Tuning a nanobody against an ArsR family regulator

The starting design was a 119-residue nanobody modelled against a largely helical patch of an ArsR family transcriptional regulator from the Terrabacteria group. Structures and outcomes here all came from computation and were not checked by experiment.

Target: MELTEDIQKVSQLYKVLSDPTRLRILLILQRGELNVTAIAEELSMEQSAVSHQLKLLRQNRVVKSQREGKTIFYSLDDDHVIDILTQTFKHISHH

Starting nanobody: EVQLQESGGGLVQAGGSLRLSCAASGRTSSSLFMGWFRQAPGKEREFVAEISYSGSLTYYADSVKGRFTISRDNAKNTVYLQMNSLKPEDTAVYYCAADSVRTFEYDYWGQGTQVTVSS

A model of the two together, with the target as the first chain:
Amino acid sequence: MELTEDIQKVSQLYKVLSDPTRLRILLILQRGELNVTAIAEELSMEQSAVSHQLKLLRQNRVVKSQREGKTIFYSLDDDHVIDILTQTFKHISHH
Amino acid sequence: EVQLQESGGGLVQAGGSLRLSCAASGRTSSSLFMGWFRQAPGKEREFVAEISYSGSLTYYADSVKGRFTISRDNAKNTVYLQMNSLKPEDTAVYYCAADSVRTFEYDYWGQGTQVTVSS
């Protein structure tokens, strides 16, 4: 794999993480999996808007989904995303 | 910054109930979760329950599921822990805590309230 391909993948990840709404979704998912209704209720958002953001997050492998009966649950794809967010928030707090 | 004050602890017989309150002041909207932890003598502090800012997400330690209920009233900036069917092993100092979006850790703590359950 060429270094140029890795740079493009990392750049795309940061673009996905740069949106405040997507950040809020990721923060609440760190506690465990949630369906669209639960996310929408916690964030006071319309379910369609949440579904759109989750589609973008899933397409970029930031979240994953699992069907359980008629309901789709979303969770973080791995813990590395939260580690990145934690360091970023630490950086801006100047602690 | 967030300041936390617990109340409602005391002595109760096994099988009884208590309701703990945690009044929060300061920048409470900067917290994603508030919660309760407890520490018995000679033991490490352990997680009991937590609730999201909106109140729609709740999580419990297995040892208290079905017996304890966490809730909140954002108009009063207060989080509650309703403790039912208390057991002697629930005896501990109970601490209210709030996380920070800056660290994703529980950074703000109250001074604790003693709960003692006699057999």
């Amino acid at each position: 794999m060429e270094l140029t391909e890795d740079i493009q993948k990392v750049s795309q990840l940061y673009k996905v993480l740069s949106d405040p709404t997507r950040l809020r979704i990721l923060l609440i998912l760190q506690r465990g999996e949630l369906n669209v209704t639960a996310i929408a209720e916690e964030l006071s958002m319309e379910q369609s808007a949440v579904s759109h953001q989750l589609k973008l997050l899933r397409q970029n492998r930031v979240v994953k989904s699992q069907r359980e009966g008629k309901t789709i649950f979303y969770s973080l794809d791995d813990d590395h995303v939260i580690d990145i967010l934690t360091q970023t928030f630490k950086h801006i707090s100047h602690h | 910054e967030v300041q936390l004050q617990e109340s409602g602890g005391g002595l109760v017989q096994a099988g009884g109930s208590l309701r703990l309150s945690c009044a929060a002041s300061g920048r409470t909207s900067s917290s994603l979760f508030m919660g309760w932890f407890r520490q018995a003598p000679g033991k490490e502090r352990e997680f009991v329950a937590e609730i999201s800012y909106s109140g729609s997400l709740t999580y419990y330690a297995d040892s208290v599921k079905g017996r304890f209920t966490i809730s909140r009233d954002n108009a009063k900036n207060t989080v509650y822990l309703q403790m039912n069917s208390l057991k002697p092993e629930d005896t501990a100092v109970y601490y209210c805590a709030a996380d920070s979006v800056r660290t994703f850790e529980y950074d703000y703590w109250g001074q604790g309230t003693q709960v003692t359950v006699s057999s």

Numbering runs sequentially along each chain, without an antibody scheme. The nanobody's Phe33, Glu50 and Asp99 gathered around target Arg31, the two acids forming salt bridges. Its CDR2 lay against target Glu41 and Glu42, while Leu32 in CDR1 and Val101 and Phe104 in CDR3 covered a hydrophobic patch including target Leu27 and Phe89.

Round 1 tried S56T in CDR2, where the serine rested on target Glu41 and hydrogen-bonded to Glu42. The change was predicted to be harmless but no improvement, so serine stayed. Threonine made the same contacts, presumably because it retains the hydroxyl.

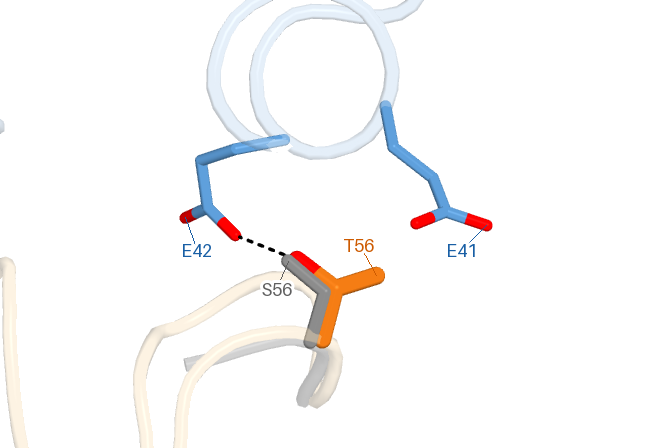
S56T beside target Glu41 and Glu42, with the old side chain gray, the new one orange and target residues blue. These views use one predicted model apiece and draw its polar contacts as dashes; only those that persist from model to model count as bonds in the text.

Round 2 paired L57E with F104L. Leu57 in CDR2 had leaned on target Leu34 and Glu42, and Phe104 on Leu27, Leu85, Thr86 and Phe89. The variant scored below the start and had no reliable placement. An acid beside Glu42 may have been repelled, or the smaller leucine may have covered too little.

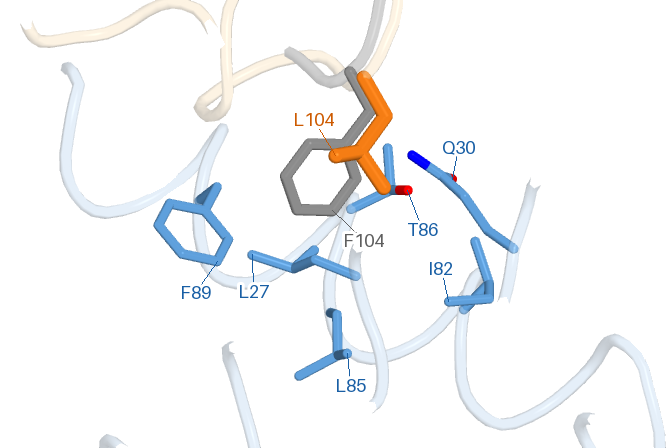
F104L overlaid on the earlier pose, among target Leu27, Leu85, Thr86 and Phe89.

Round 3 combined S54P, D99V and Y106T. Ser54 had hydrogen-bonded to target Glu42, Asp99 had paired with Arg31, and Tyr106 had only grazed that arginine. The set was predicted to be harmful, leaving the pose uncertain. Neither proline nor valine can replace those polar contacts, though the blame could not be divided.

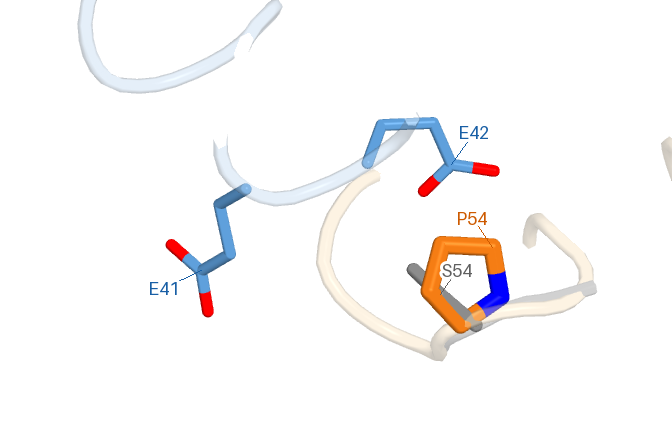
S54P overlaid on the earlier pose, near target Glu41 and Glu42.

In round 4, V101I and F104E altered the two CDR3 residues touching target Phe89. This scored below the start, with no dependable pose. Burying a charge in the hydrophobic patch was the likelier problem.

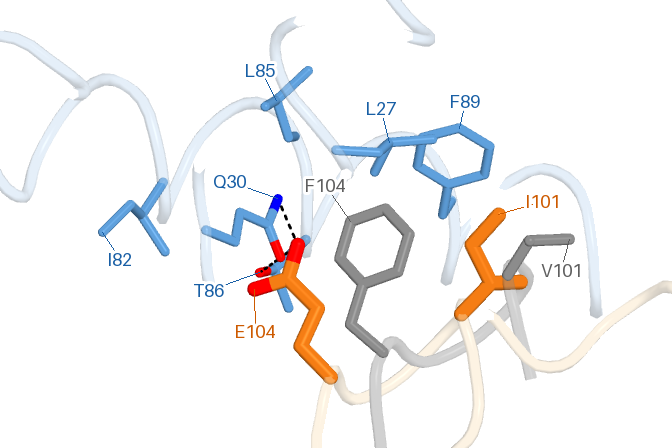
F104E and V101I near target Leu27, Thr86 and Phe89.

Round 5 tested S52R, at a CDR2 serine hydrogen-bonded to target Glu42. It was predicted to be harmful, and the model could not settle on a pose. Arginine complements glutamate in charge, but may have been too long here.

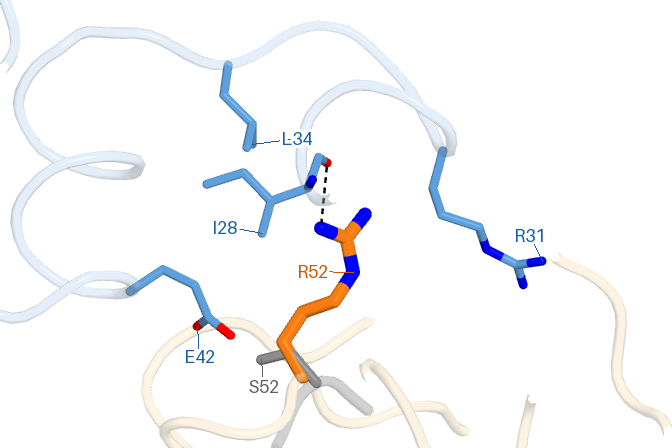
S52R with target Ile28, Arg31, Leu34 and Glu42.

Round 6 brought Y59W, V101I and F104M. Tyr59 in CDR2 had just brushed target Arg31 and Leu34, while Val101 and Phe104 sat on the hydrophobic patch. The trio scored above the start and became the best design so far. Trp59 packed against Arg31, Ile101 reached Leu27 as well as Phe89, and Met104 touched Leu85 and Thr86. A broader ring against arginine and redistributed hydrophobic packing could both have helped. Isoleucine's presence here also pointed toward F104E as the trouble in round 4.

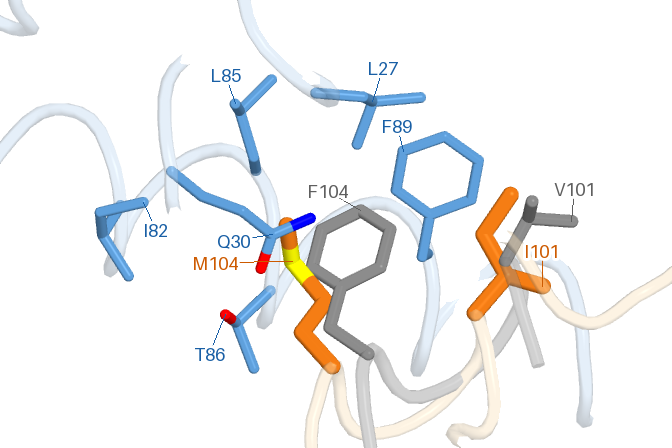
F104M and V101I near target Leu27, Leu85, Thr86 and Phe89.

Round 7 tried F33Q and S52Y. Phe33 in CDR1 now lay against target Gln30 and Arg31, and Ser52 still bonded to Glu42. The variant scored far below the best design so far and lacked a trustworthy pose. Losing the ring at 33 or crowding position 52 could each explain that.

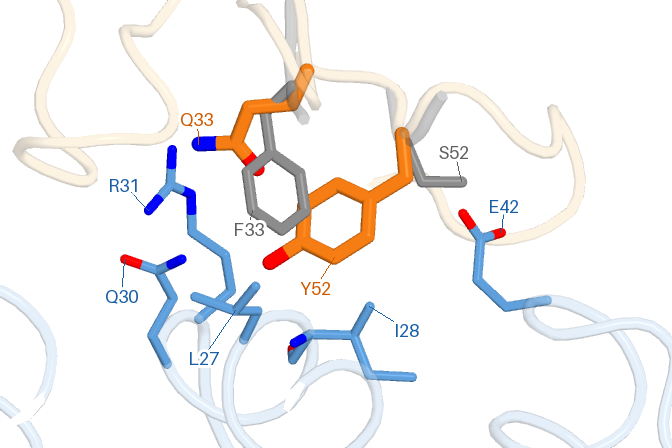
S52Y and F33Q overlaid on the earlier pose, near target Gln30, Arg31 and Glu42.

Round 8 replaced the same Glu42-bonded serine on its own, with S52W. This was predicted to be very harmful, and no convincing pose emerged. Arginine, tyrosine and tryptophan differ chemically but are all large, suggesting a lack of room.

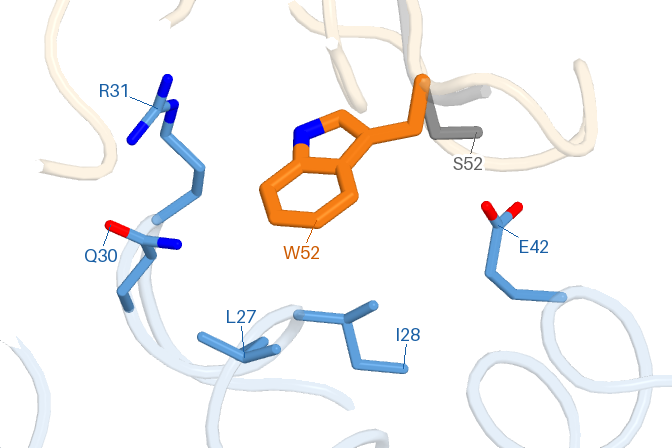
S52W overlaid on the earlier pose, near target Ile28, Arg31 and Glu42.

Round 9 made D99Y and R102K in CDR3, where Asp99 formed a salt bridge with target Arg31 and Arg102 touched Ser93 in a target loop. The pair was predicted to be helpful and was carried forward. Tyr99 packed on Arg31 and hydrogen-bonded to Gln30, while Lys102 kept the Ser93 contact. With the nanobody's Glu50 already offering a countercharge, a ring may have served Arg31 better than another acid, although D99Y was never tested alone.

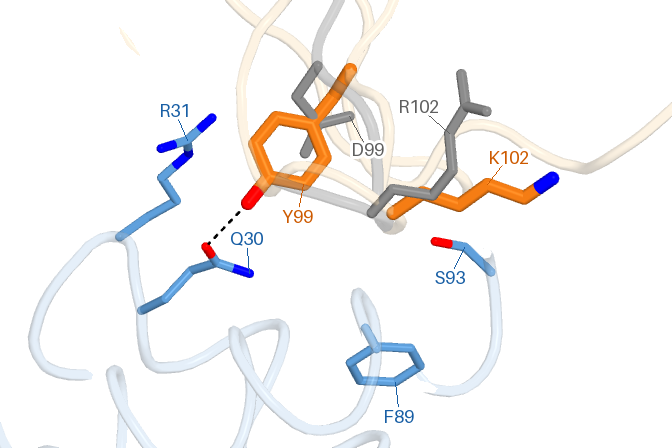
R102K and D99Y with target Gln30, Arg31, Phe89 and Ser93.

Round 10 tried L57W, at a leucine then nestled against target Leu34, Ala38 and Glu42. It scored far below the best design so far and could not be placed reliably. The indole was probably too bulky for that niche.

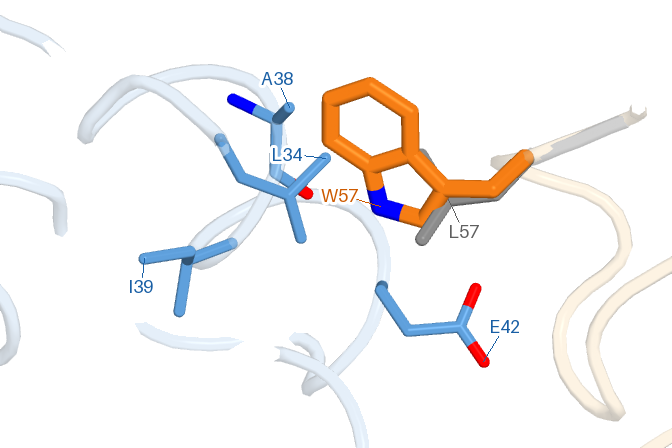
L57W overlaid on the earlier pose, beside target Leu34, Ala38 and Glu42.

Round 11 tested G55Q, at a CDR2 glycine that scarcely met target Glu42. The change was predicted to be harmful. Glutamine added no real contact, and elsewhere Phe33 lost its packing on target Gln30, as did Tyr99 on Arg31. The loop may have depended on glycine's backbone freedom.

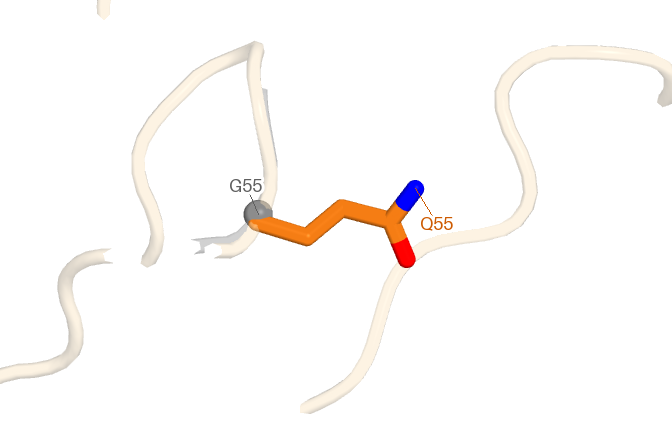
G55Q, with no target residue near enough to draw.

Round 12 joined L57F to K102Q, replacing the leucine against target Leu34, Ala38 and Glu42 and the lysine against Ser93. The result scored far below the best design so far, its pose unresolved. Another ring at 57 fitted the crowding explanation, but losing the lysine may also have mattered.

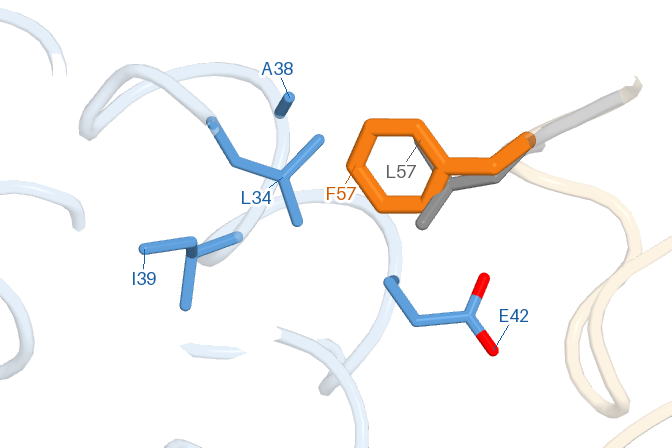
L57F overlaid on the earlier pose, beside target Leu34, Ala38 and Glu42.

Round 13 combined Y53T and I101M. Tyr53 in CDR2 had a backbone hydrogen bond to target Glu42, and Ile101 bridged Leu27 and Phe89. Together they were predicted to be very harmful. Thr53 hardly reached Glu42, and Met101 kept only Leu27. Ser54's backbone bond to Glu42 and Phe33's contact with Gln30 also went, suggesting a broader loosening.

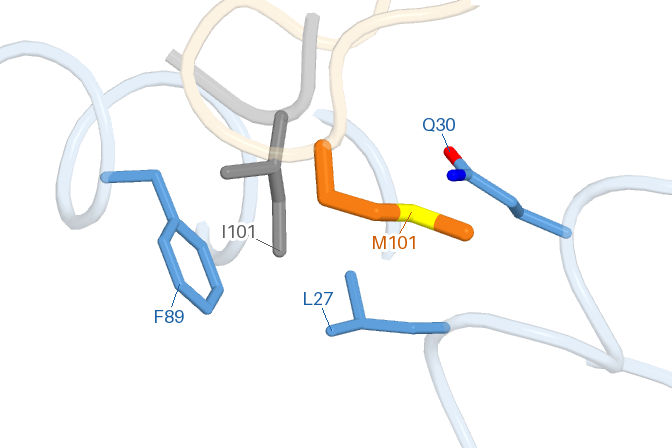
I101M with target Leu27, Gln30 and Phe89.

Round 14 paired F33Q with S54H. Phe33 covered target Gln30 and Arg31, and Ser54 bonded to Glu42 through both backbone and side chain. This scored far below the best design so far, without a credible pose. Both variants carrying F33Q had fallen sharply, casting suspicion on it without isolating it.

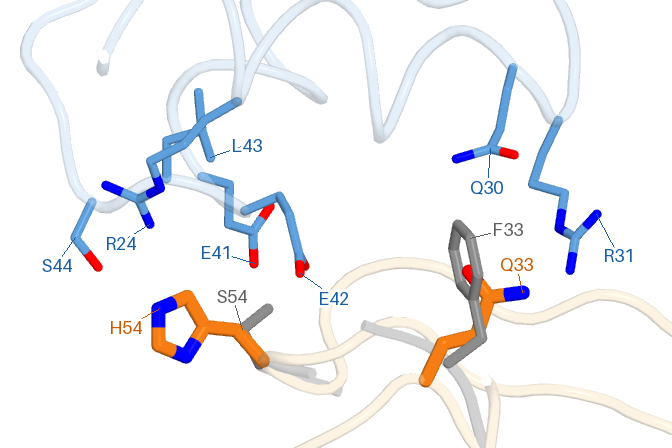
F33Q and S54H overlaid on the earlier pose, near target Gln30, Arg31, Glu41 and Glu42.

Round 15 changed that doubly bonded serine alone, with S54K. It was predicted to be helpful and was kept. Lysine preserved the backbone bond to target Glu42, packed along that residue, and hydrogen-bonded to the Glu41 backbone and to Ser44 in a loop. Nearby, the nanobody's Ser52 gained packing and Ser56 a backbone bond, both with Glu42. A long, flexible, positive side chain apparently suited this acidic helix end.

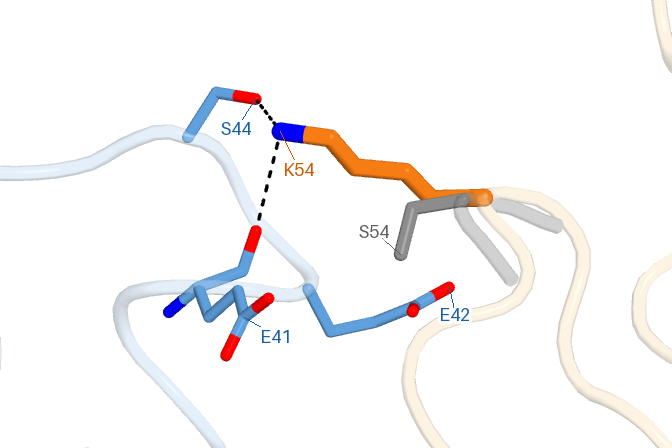
S54K with target Glu41, Glu42 and Ser44.

Round 16 tried S31T and Y53F. The nanobody's Ser31, in CDR1, had no consistent target contact, and Tyr53 bonded to Glu42 through its backbone. The pair scored above the best design so far and replaced it. Thr31 made no lasting contact either, Phe53 kept the backbone bond, and Ser52 lost its packing on Glu42. These contacts did not explain the gain.

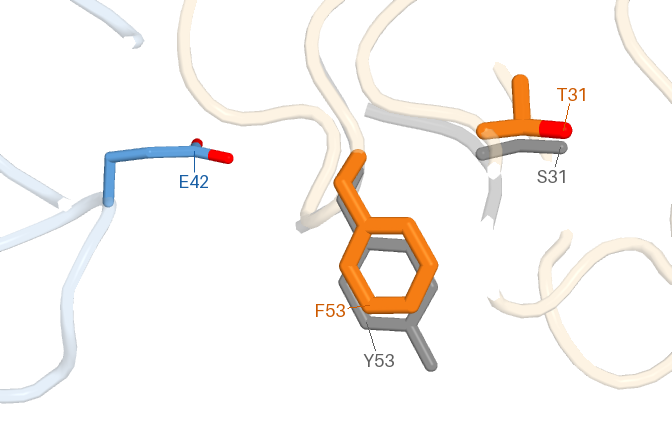
Y53F and S31T, with target Glu42.

Round 17 made Y99E and T103Q in CDR3. Tyr99 bonded to target Gln30 and packed on Arg31, while Thr103 skimmed Thr86 and Lys90. The changes were predicted to be very harmful, even though Glu99 kept a Gln30 bond and formed a salt bridge with Arg31. Gln103 remained peripheral, Met104 gained target Ile82 and Leu85, and Leu57 lost Ile28. As in round 9, a ring seemed preferable to an acid at 99, though a second change again clouded the comparison.

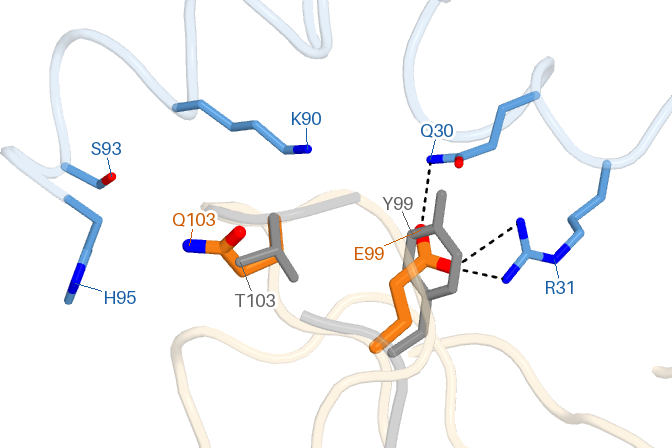
Y99E and T103Q near target Gln30, Arg31, Lys90 and His95.

The best design overall came from round 16. It carried S31T, Y53F, S54K, Y59W, D99Y, V101I, R102K and F104M, and scored far above the start, with a confidently predicted interface.

Final nanobody: EVQLQESGGGLVQAGGSLRLSCAASGRTSSTLFMGWFRQAPGKEREFVAEISFKGSLTWYADSVKGRFTISRDNAKNTVYLQMNSLKPEDTAVYYCAAYSIKTMEYDYWGQGTQVTVSS

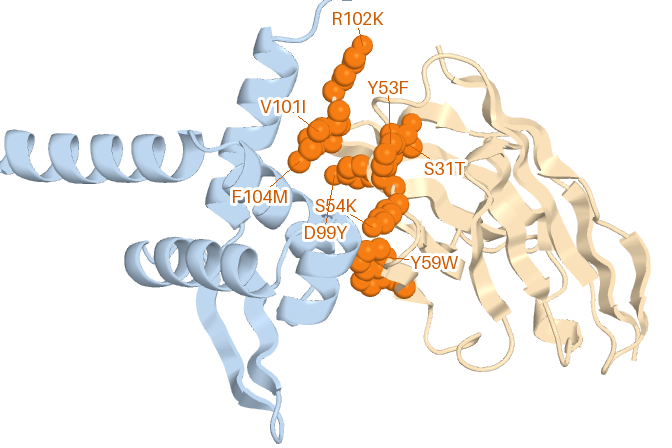
The whole final complex, target pale blue and nanobody pale orange, with side chains that differ from the start as orange spheres.

The predictions favored a binder that served three parts of this target. At target Gln30 and Arg31, they favored one acid, Glu50, accompanied by aromatic rings at nanobody positions 33, 59 and 99. At target Glu41, Glu42 and Ser44, they favored small hydroxyl side chains at 52 and 56, backbone hydrogen bonds from CDR2, and lysine at 54, the one gain traced to a single change. Phenylalanine at 53 and glycine at 55 may have supported that loop, with Leu57 fitting against target Ile28, Leu34 and Ala38. Over target Leu27, Thr86 and Phe89, they favored hydrophobic cover from Leu32, Ile101 and Met104.

They argued against bulk at 52 or 57 and glutamine at 55. Less certainly, since other changes came along, they also disfavored losing the rings at 33, 53 or 99, methionine at 101, and acids at 57 or 104.